The surface our binder covers is a run of helices on a putative zinc-finger domain-containing protein from Pasteurellaceae. One end is rich in charged and polar side chains, and from there it leads into a more hydrophobic stretch of leucine, methionine, phenylalanine and isoleucine.

Here is the target: MHCRQATRIISDSHERPLTLQEKVGLRLHLVTCPHCRNFKQNCGKLSQLMKEFAKNSKNKKAEVLSFRTNIASSIPLLKK

And here is our starting minibinder, with three helices and 68 residues: MSEAIKIMKSMVKNHKKMGLSPDDLFTIVKKFIKSQAKKLEKEMSKSIAKEFEEAMIEAFKKILNALN

Modelled complex:
């Protein structure tokens, strides 16, 4: 199983149940590939953040606008 | 929301180590964001969920371009 396949299966697991072959193959790949483990962690963190936004935000429109503004100001810092 | 930027930065920095092209990563992450936003329509209006989805996808694309 290659990283491209593993990343697609990780993403798909949030949309559908995985087959037994996919579960086993992914588990084995994650034991040996720290980069795909990191991707799985980040997908989980992003999902949790989106759920927290849906639950807790009082003014979702304003928060979305603020997020877009923060991206614009953060781009220079990302390049470092 | 600043946490989202950190997560996306980590995803972008890590894709080169996985041998993924920027286009491959964008396709996967875009699909993931769309899927998550759709699940949250029950807790948000469809309008707000769509705006949130679009903002997240746009942010990821900007970060991806900035780091590549």
């Amino acid at each position: 199983m290659h990283c491209r396949q593993a990343t697609r299966i990780i993403s798909d697991s949030h949309e559908r149940p995985l087959t037994l072959q996919e579960k086993v193959g992914l588990r084995l790949h994650l034991v040996t590939c720290p980069h795909c483990r990191n991707f799985k962690q980040n997908c989980g963190k992003l999902s949790q953040l989106m759920k927290e936004f849906a639950k807790n935000s009082k003014n979702k429109k304003a928060e979305v606008l603020s997020f877009r503004t923060n991206i614009a100001s953060s781009i220079p810092l990302l390049k470092k | 929301m600043s946490e989202a930027i950190k997560i996306m930065k980590s995803m972008v920095k890590n894709h080169k180590k996985m041998g993924l092209s920027p286009d491959d990563l964008f396709t996967i992450v875009k699909k993931f964001i769309k899927s998550q936003a759709k699940k949250l329509e029950k807790e948000m209006s469809k309008s707000i969920a769509k705006e949130f989805e679009e903002a997240m996808i746009e942010a990821f694309k900007k970060i991806l371009n900035a780091l590549n």

All the structures and outcomes are model predictions, and experiments might disagree. Edits always refer to the binder, and each variant is built on, and compared with, the best design so far.

## Positions 24 and 36

Assuming the binder acquires D24→Y and Q36→E, both in helix 2, the complex is predicted to be more stable. D24 forms a salt bridge with target R4, whereas tyrosine lies against that arginine and hydrogen-bonds to its backbone. Glutamate at 36 keeps the glutamine's hydrogen bond to target S47 and its contact with M50, and fits more closely against S47. Added packing may explain the gain, though we cannot divide the credit. We carry both edits forward.

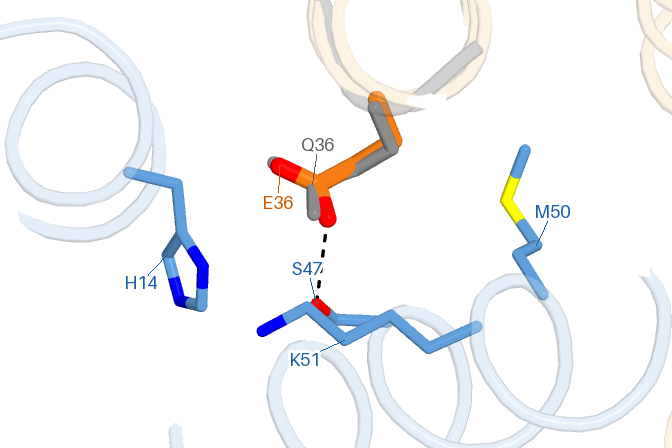
Q36→E, with the old side chain in gray, the new one in orange, and target H14, S47, M50 and K51 in blue. These views use one predicted model apiece and draw its polar contacts as dashes; the text follows the consensus of the predictions, so the two can differ.

## Positions 31 and 33

If K31→Q and I33→M are made in helix 2, predicted binding is comparable. Glutamine gives up the lysine's salt bridges to target D12 and E15, while either side chain at 33 only grazes target L46 and M50. Perhaps those bridges are worth little, since water competes for charged groups. We keep neither edit.

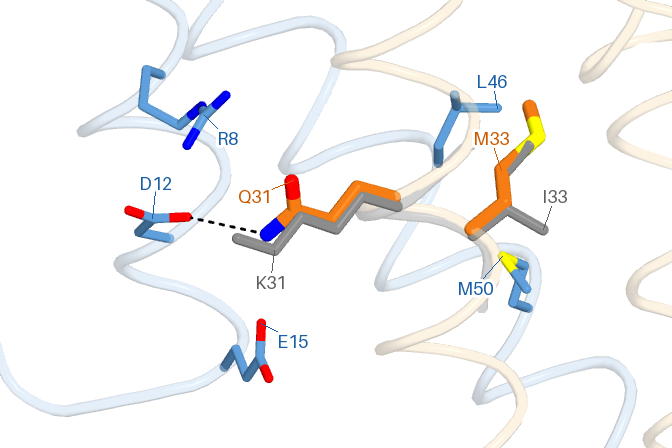
K31→Q and I33→M, with target R8, D12, E15, L46 and M50.

## Positions 14 and 54

Following N14→D and E54→K, the modelled complex is about equally stable. In helix 1, N14 hydrogen-bonds to target N38 and the backbone of H35, and aspartate loses both bonds. In helix 3, the new lysine puts a positive charge near target R68. Both changes look unfavorable, so the contacts don't explain the tie. We leave them behind.

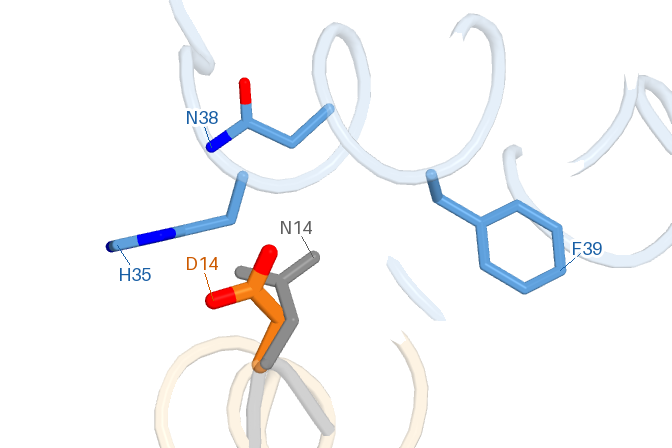
N14→D, with target H35, N38 and F39.

## Positions 32 and 48

For the variant with F32→L and I48→D, predicted affinity rises. Leucine in helix 2 still meets target H14 and C43, though it no longer reaches L46. Nearby, binder I28 leaves target R8 for T7 and F39, and its backbone gains a hydrogen bond to S11, so the smaller residue may let the helix settle closer. In helix 3, aspartate at 48 loses most of the isoleucine's contact with target K60. Either edit could be responsible, and both stay.

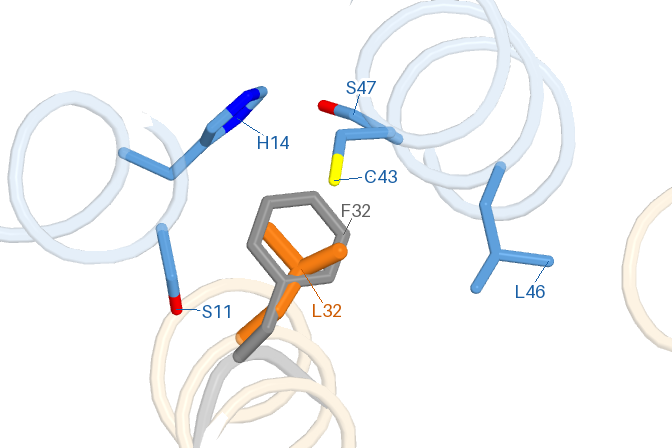
F32→L, with target S11, H14, C43, L46 and S47.

## Positions 43 and 55

Assuming the binder takes on E43→G and A55→R, we expect a far less stable complex. Glycine in helix 2 loses the glutamate's packing against target A54 and K55. In helix 3, A55 rests against target R68, but arginine finds no lasting partner. Contacts with target K60, V64 and F67 are lost elsewhere too. Glycine may loosen its helix, and the two arginines may repel each other. We drop the pair.

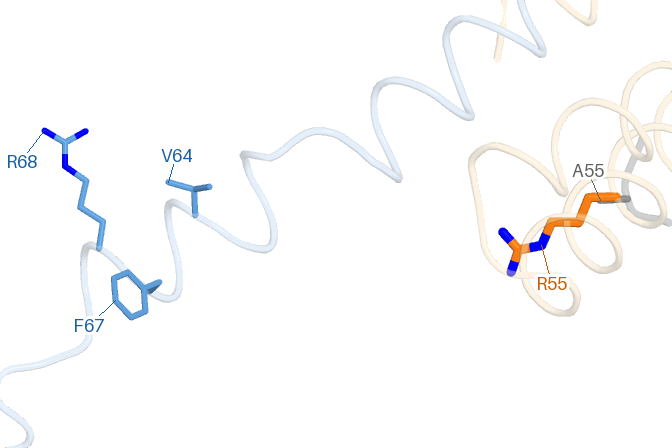
A55→R, with target V64, F67 and R68.

## Positions 20 and 24

If we make L20→V and Y24→D, binding is predicted to be poorer. L20, in the loop after helix 1, lies against target R4 and T7, which the shorter valine hardly reaches. Aspartate at 24 restores the salt bridge to target R4, at the price of the tyrosine's packing and hydrogen bond. Covering that arginine may matter more than pairing with its charge. L20 and Y24 remain.

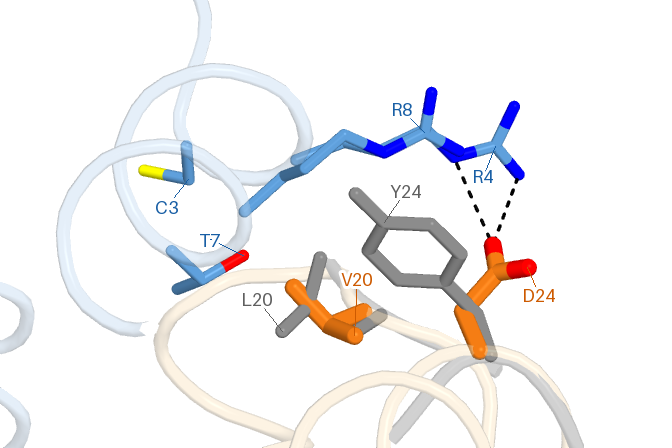
L20→V and Y24→D, with target C3, R4, T7 and R8.

## Positions 5 and 62

Following I5→M in helix 1 and K62→M in helix 3, computed stability is about the same. Both methionines keep the old contacts and reach further, M5 to target S74 and L78, and M62 to target A72. But binder A4 and M56 let go of target F67, and binder L67 of target L78, so gains and losses may cancel. Neither edit goes forward.

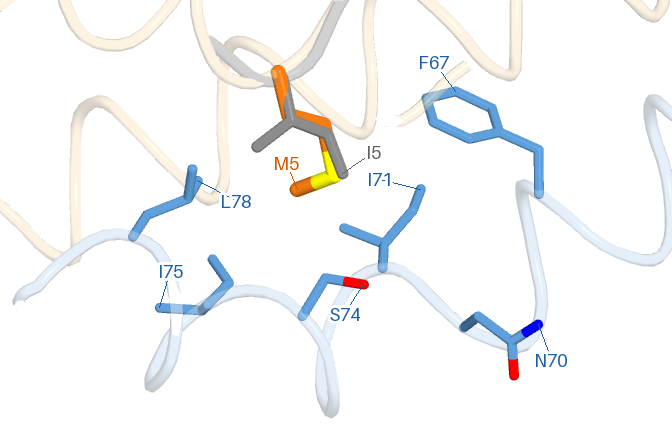
I5→M, with target F67, N70, I71, S74, I75 and L78.

## Positions 31 and 52

For the K31→H and F52→L variant, modelled affinity rises over the best design so far. Histidine replaces the salt bridges to target D12 and E15 with hydrogen bonds, and nestles against S11 and E15. Leucine in helix 3 holds on to target M50 and F53 but gives up V64. A compact ring that both packs and hydrogen-bonds may suit the acidic patch, although the leucine could also contribute. We adopt both.

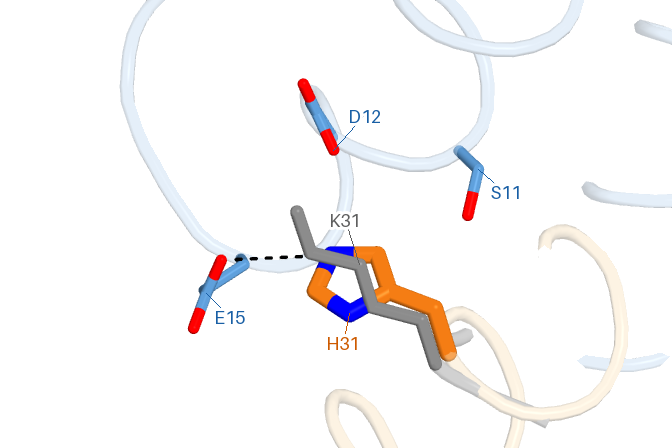
K31→H, with target S11, D12 and E15.

## Positions 18 and 43

Assuming the binder acquires M18→A and E43→I, the complex is expected to be about as stable as before. At the end of helix 1, M18 touches target C3, T7, H35, C36 and F39, and alanine retains only H35. Isoleucine at 43, meanwhile, gains packing against target A54 and K55. One change may offset the other, or both may matter little. We take neither.

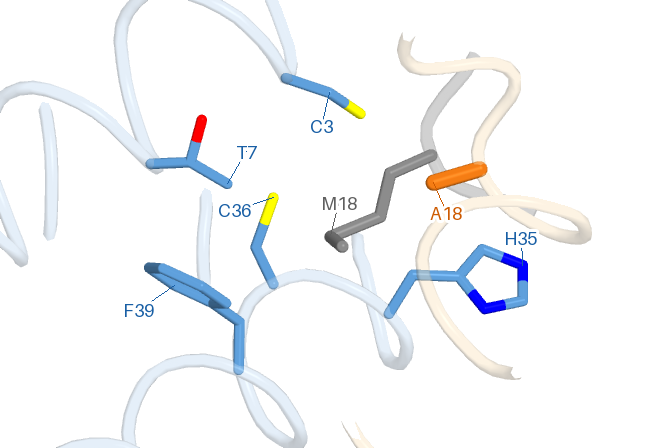
M18→A, with target C3, T7, H35, C36 and F39.

## Position 20

If L20→V is made alone, computed binding is comparable. This time valine stays against target R4, though it loses T7. That suggests the earlier setback with this edit came mainly from removing Y24, bearing in mind that the design has changed since. We stay with leucine.

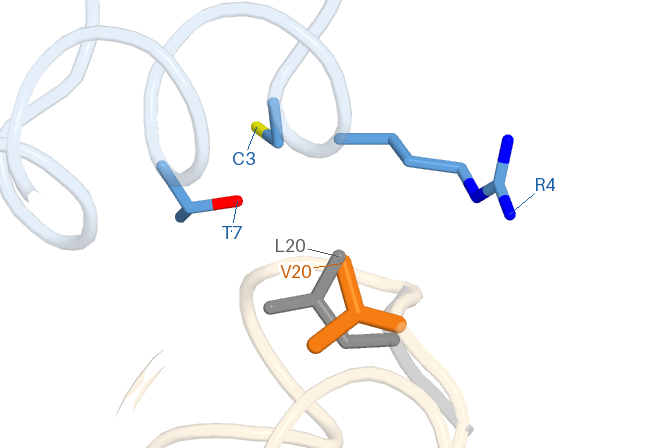
L20→V, with target C3, R4 and T7.

## Positions 17 and 55

Following K17→T and A55→E, the predicted complex is less stable. Threonine in helix 1 stays against target H35 and adds a hydrogen bond to it. Glutamate at 55 trades the alanine's packing on target F67 and R68 for contact with V64 and a salt bridge to R68, while binder E58 loses its own bridge to that arginine. The new charge may simply displace an existing partner, though we cannot clear the threonine of blame. Both edits are dropped.

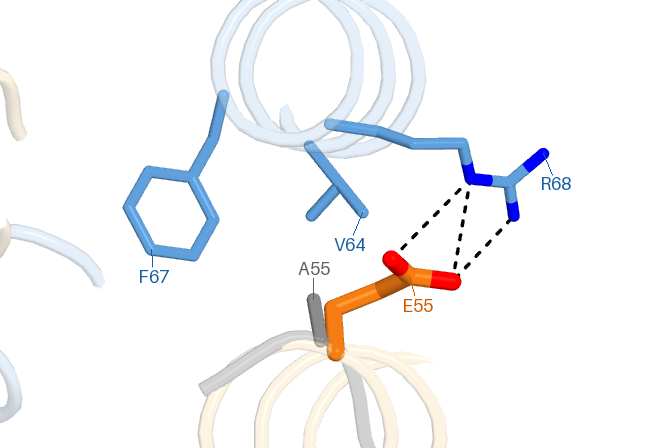
A55→E, with target V64, F67 and R68.

## Position 10

For the S10→G variant, predicted affinity stays about level. This helix 1 serine hydrogen-bonds to target N42, which glycine scarcely touches. The bond apparently adds little, perhaps because water can replace it. We retain the serine.

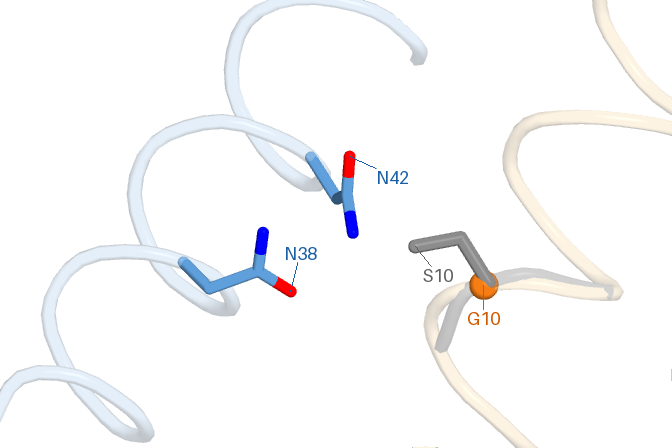
S10→G, with target N38 and N42.

## Positions 5 and 54

Assuming we introduce I5→A and E54→K, the modelled complex is roughly as stable as before. Position 5 switches from target I71 to L78, and binder M1 leaves target F53, E63 and F67 for L77. Position 54 only brushes target R68 with either charge. The binder's N-terminal end seems able to rearrange at little cost. Neither edit is kept.

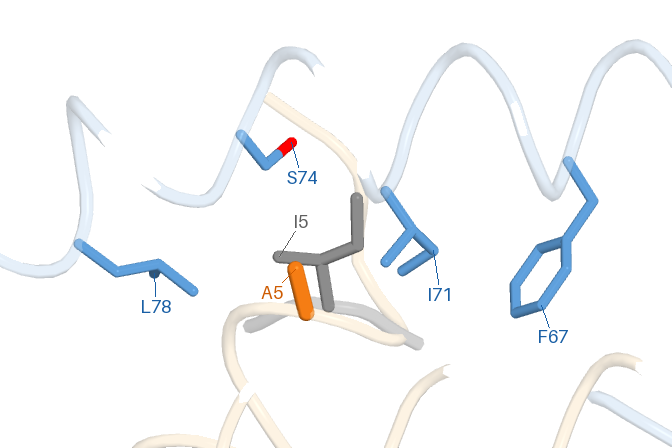
I5→A, with target F67, I71, S74 and L78.

## Position 59

If A59→G is made in helix 3, binding is expected to be better. The alanine presses against target F67 and I71, while glycine only skims I71. Yet binder M8 now reaches target F67 as binder A4 leaves it, and binder I63 gains target I71. Glycine usually costs a helix some stability, but removing the methyl group may let these larger side chains close in. This edit goes forward.

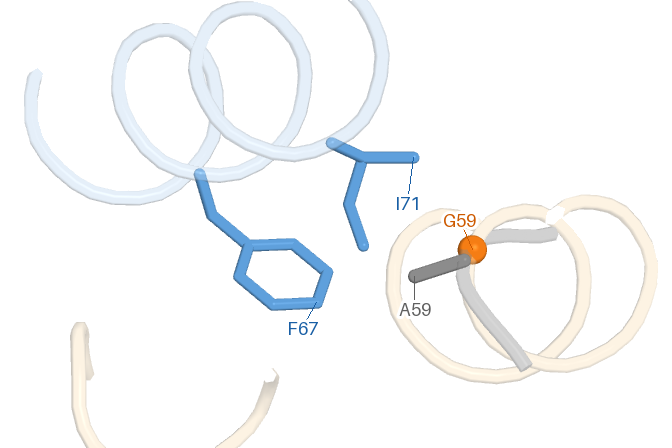
A59→G, with target F67 and I71.

## Position 43

Following E43→I alone, the computed complex is about equally stable. Isoleucine again lies against target A54 and K55, where glutamate now makes little contact. Since that brings no clear gain, it probably wasn't hiding a large cost of M18→A earlier. We keep the glutamate.

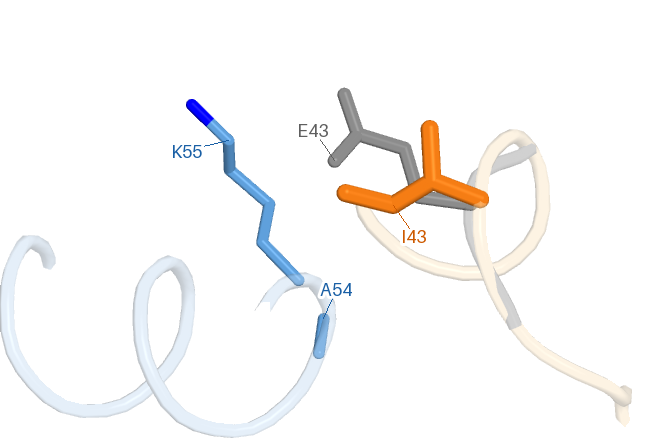
E43→I, with target A54 and K55.

## Positions 1 and 5

For the variant with M1→F and I5→F, predicted affinity falls sharply. At the binder's N-terminus, F1 meets target F53, E63 and F67, just as methionine does. F5 keeps target I71 and exchanges N70 for S74 and L78. Elsewhere, binder M8 loses target F67, and binder H31 loses its hydrogen bond to target D12. The added bulk may shift the binder across the whole site, though we can't single out either ring. We discard both.

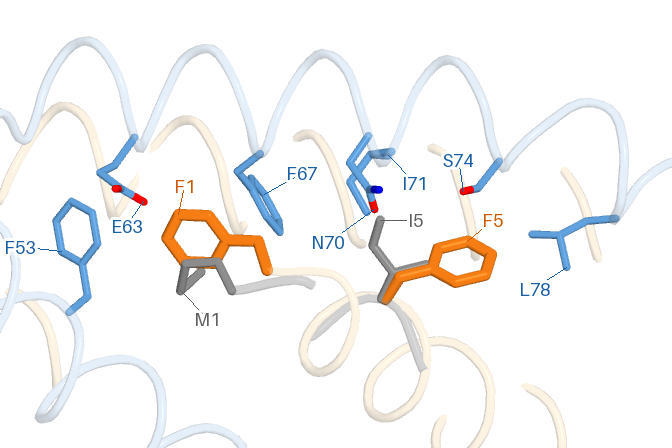
M1→F and I5→F, with target F53, E63, F67, N70, I71, S74 and L78.

## What this target wants

The best design overall carries D24→Y, K31→H, F32→L, Q36→E, I48→D, F52→L and A59→G. It is predicted to bind far better than the start, with a confidently modelled interface.

Here is its sequence: MSEAIKIMKSMVKNHKKMGLSPDYLFTIVKHLIKSEAKKLEKEMSKSDAKELEEAMIEGFKKILNALN

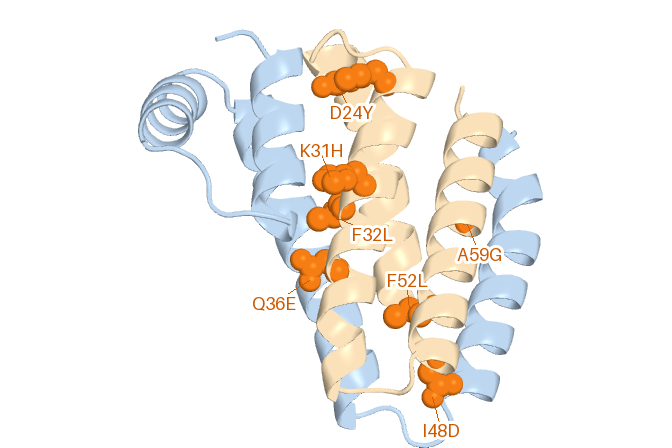
The final complex, with the target in pale blue, the binder in pale orange and the side chains that differ from the start as orange spheres.

Along helix 2, the predictions favor side chains that both pack and hydrogen-bond: tyrosine at 24 against target R4, histidine at 31 against target D12 and E15, and glutamate at 36 against target S47. They also favor designs with leucine over phenylalanine at 32 and 52, and with aspartate at 48, which ends up in a salt bridge with target K61. All of these arrive in pairs, and the tyrosine has the best individual support.

On the hydrophobic stretch, binder L40, L52 and M56 cover target M50, while binder M8 and I63 meet target F67 and I71. Here the predictions favor leaving room, with glycine at 59, the only gain traced to a single edit, and probably alanine at 55. They tolerate smaller residues at 5, 10, 18 and 20. What they disfavor, always judging from paired edits, is a return to aspartate at 24, a long charged residue at 55 (alongside glycine at 43 or threonine at 17), and phenylalanines at both 1 and 5.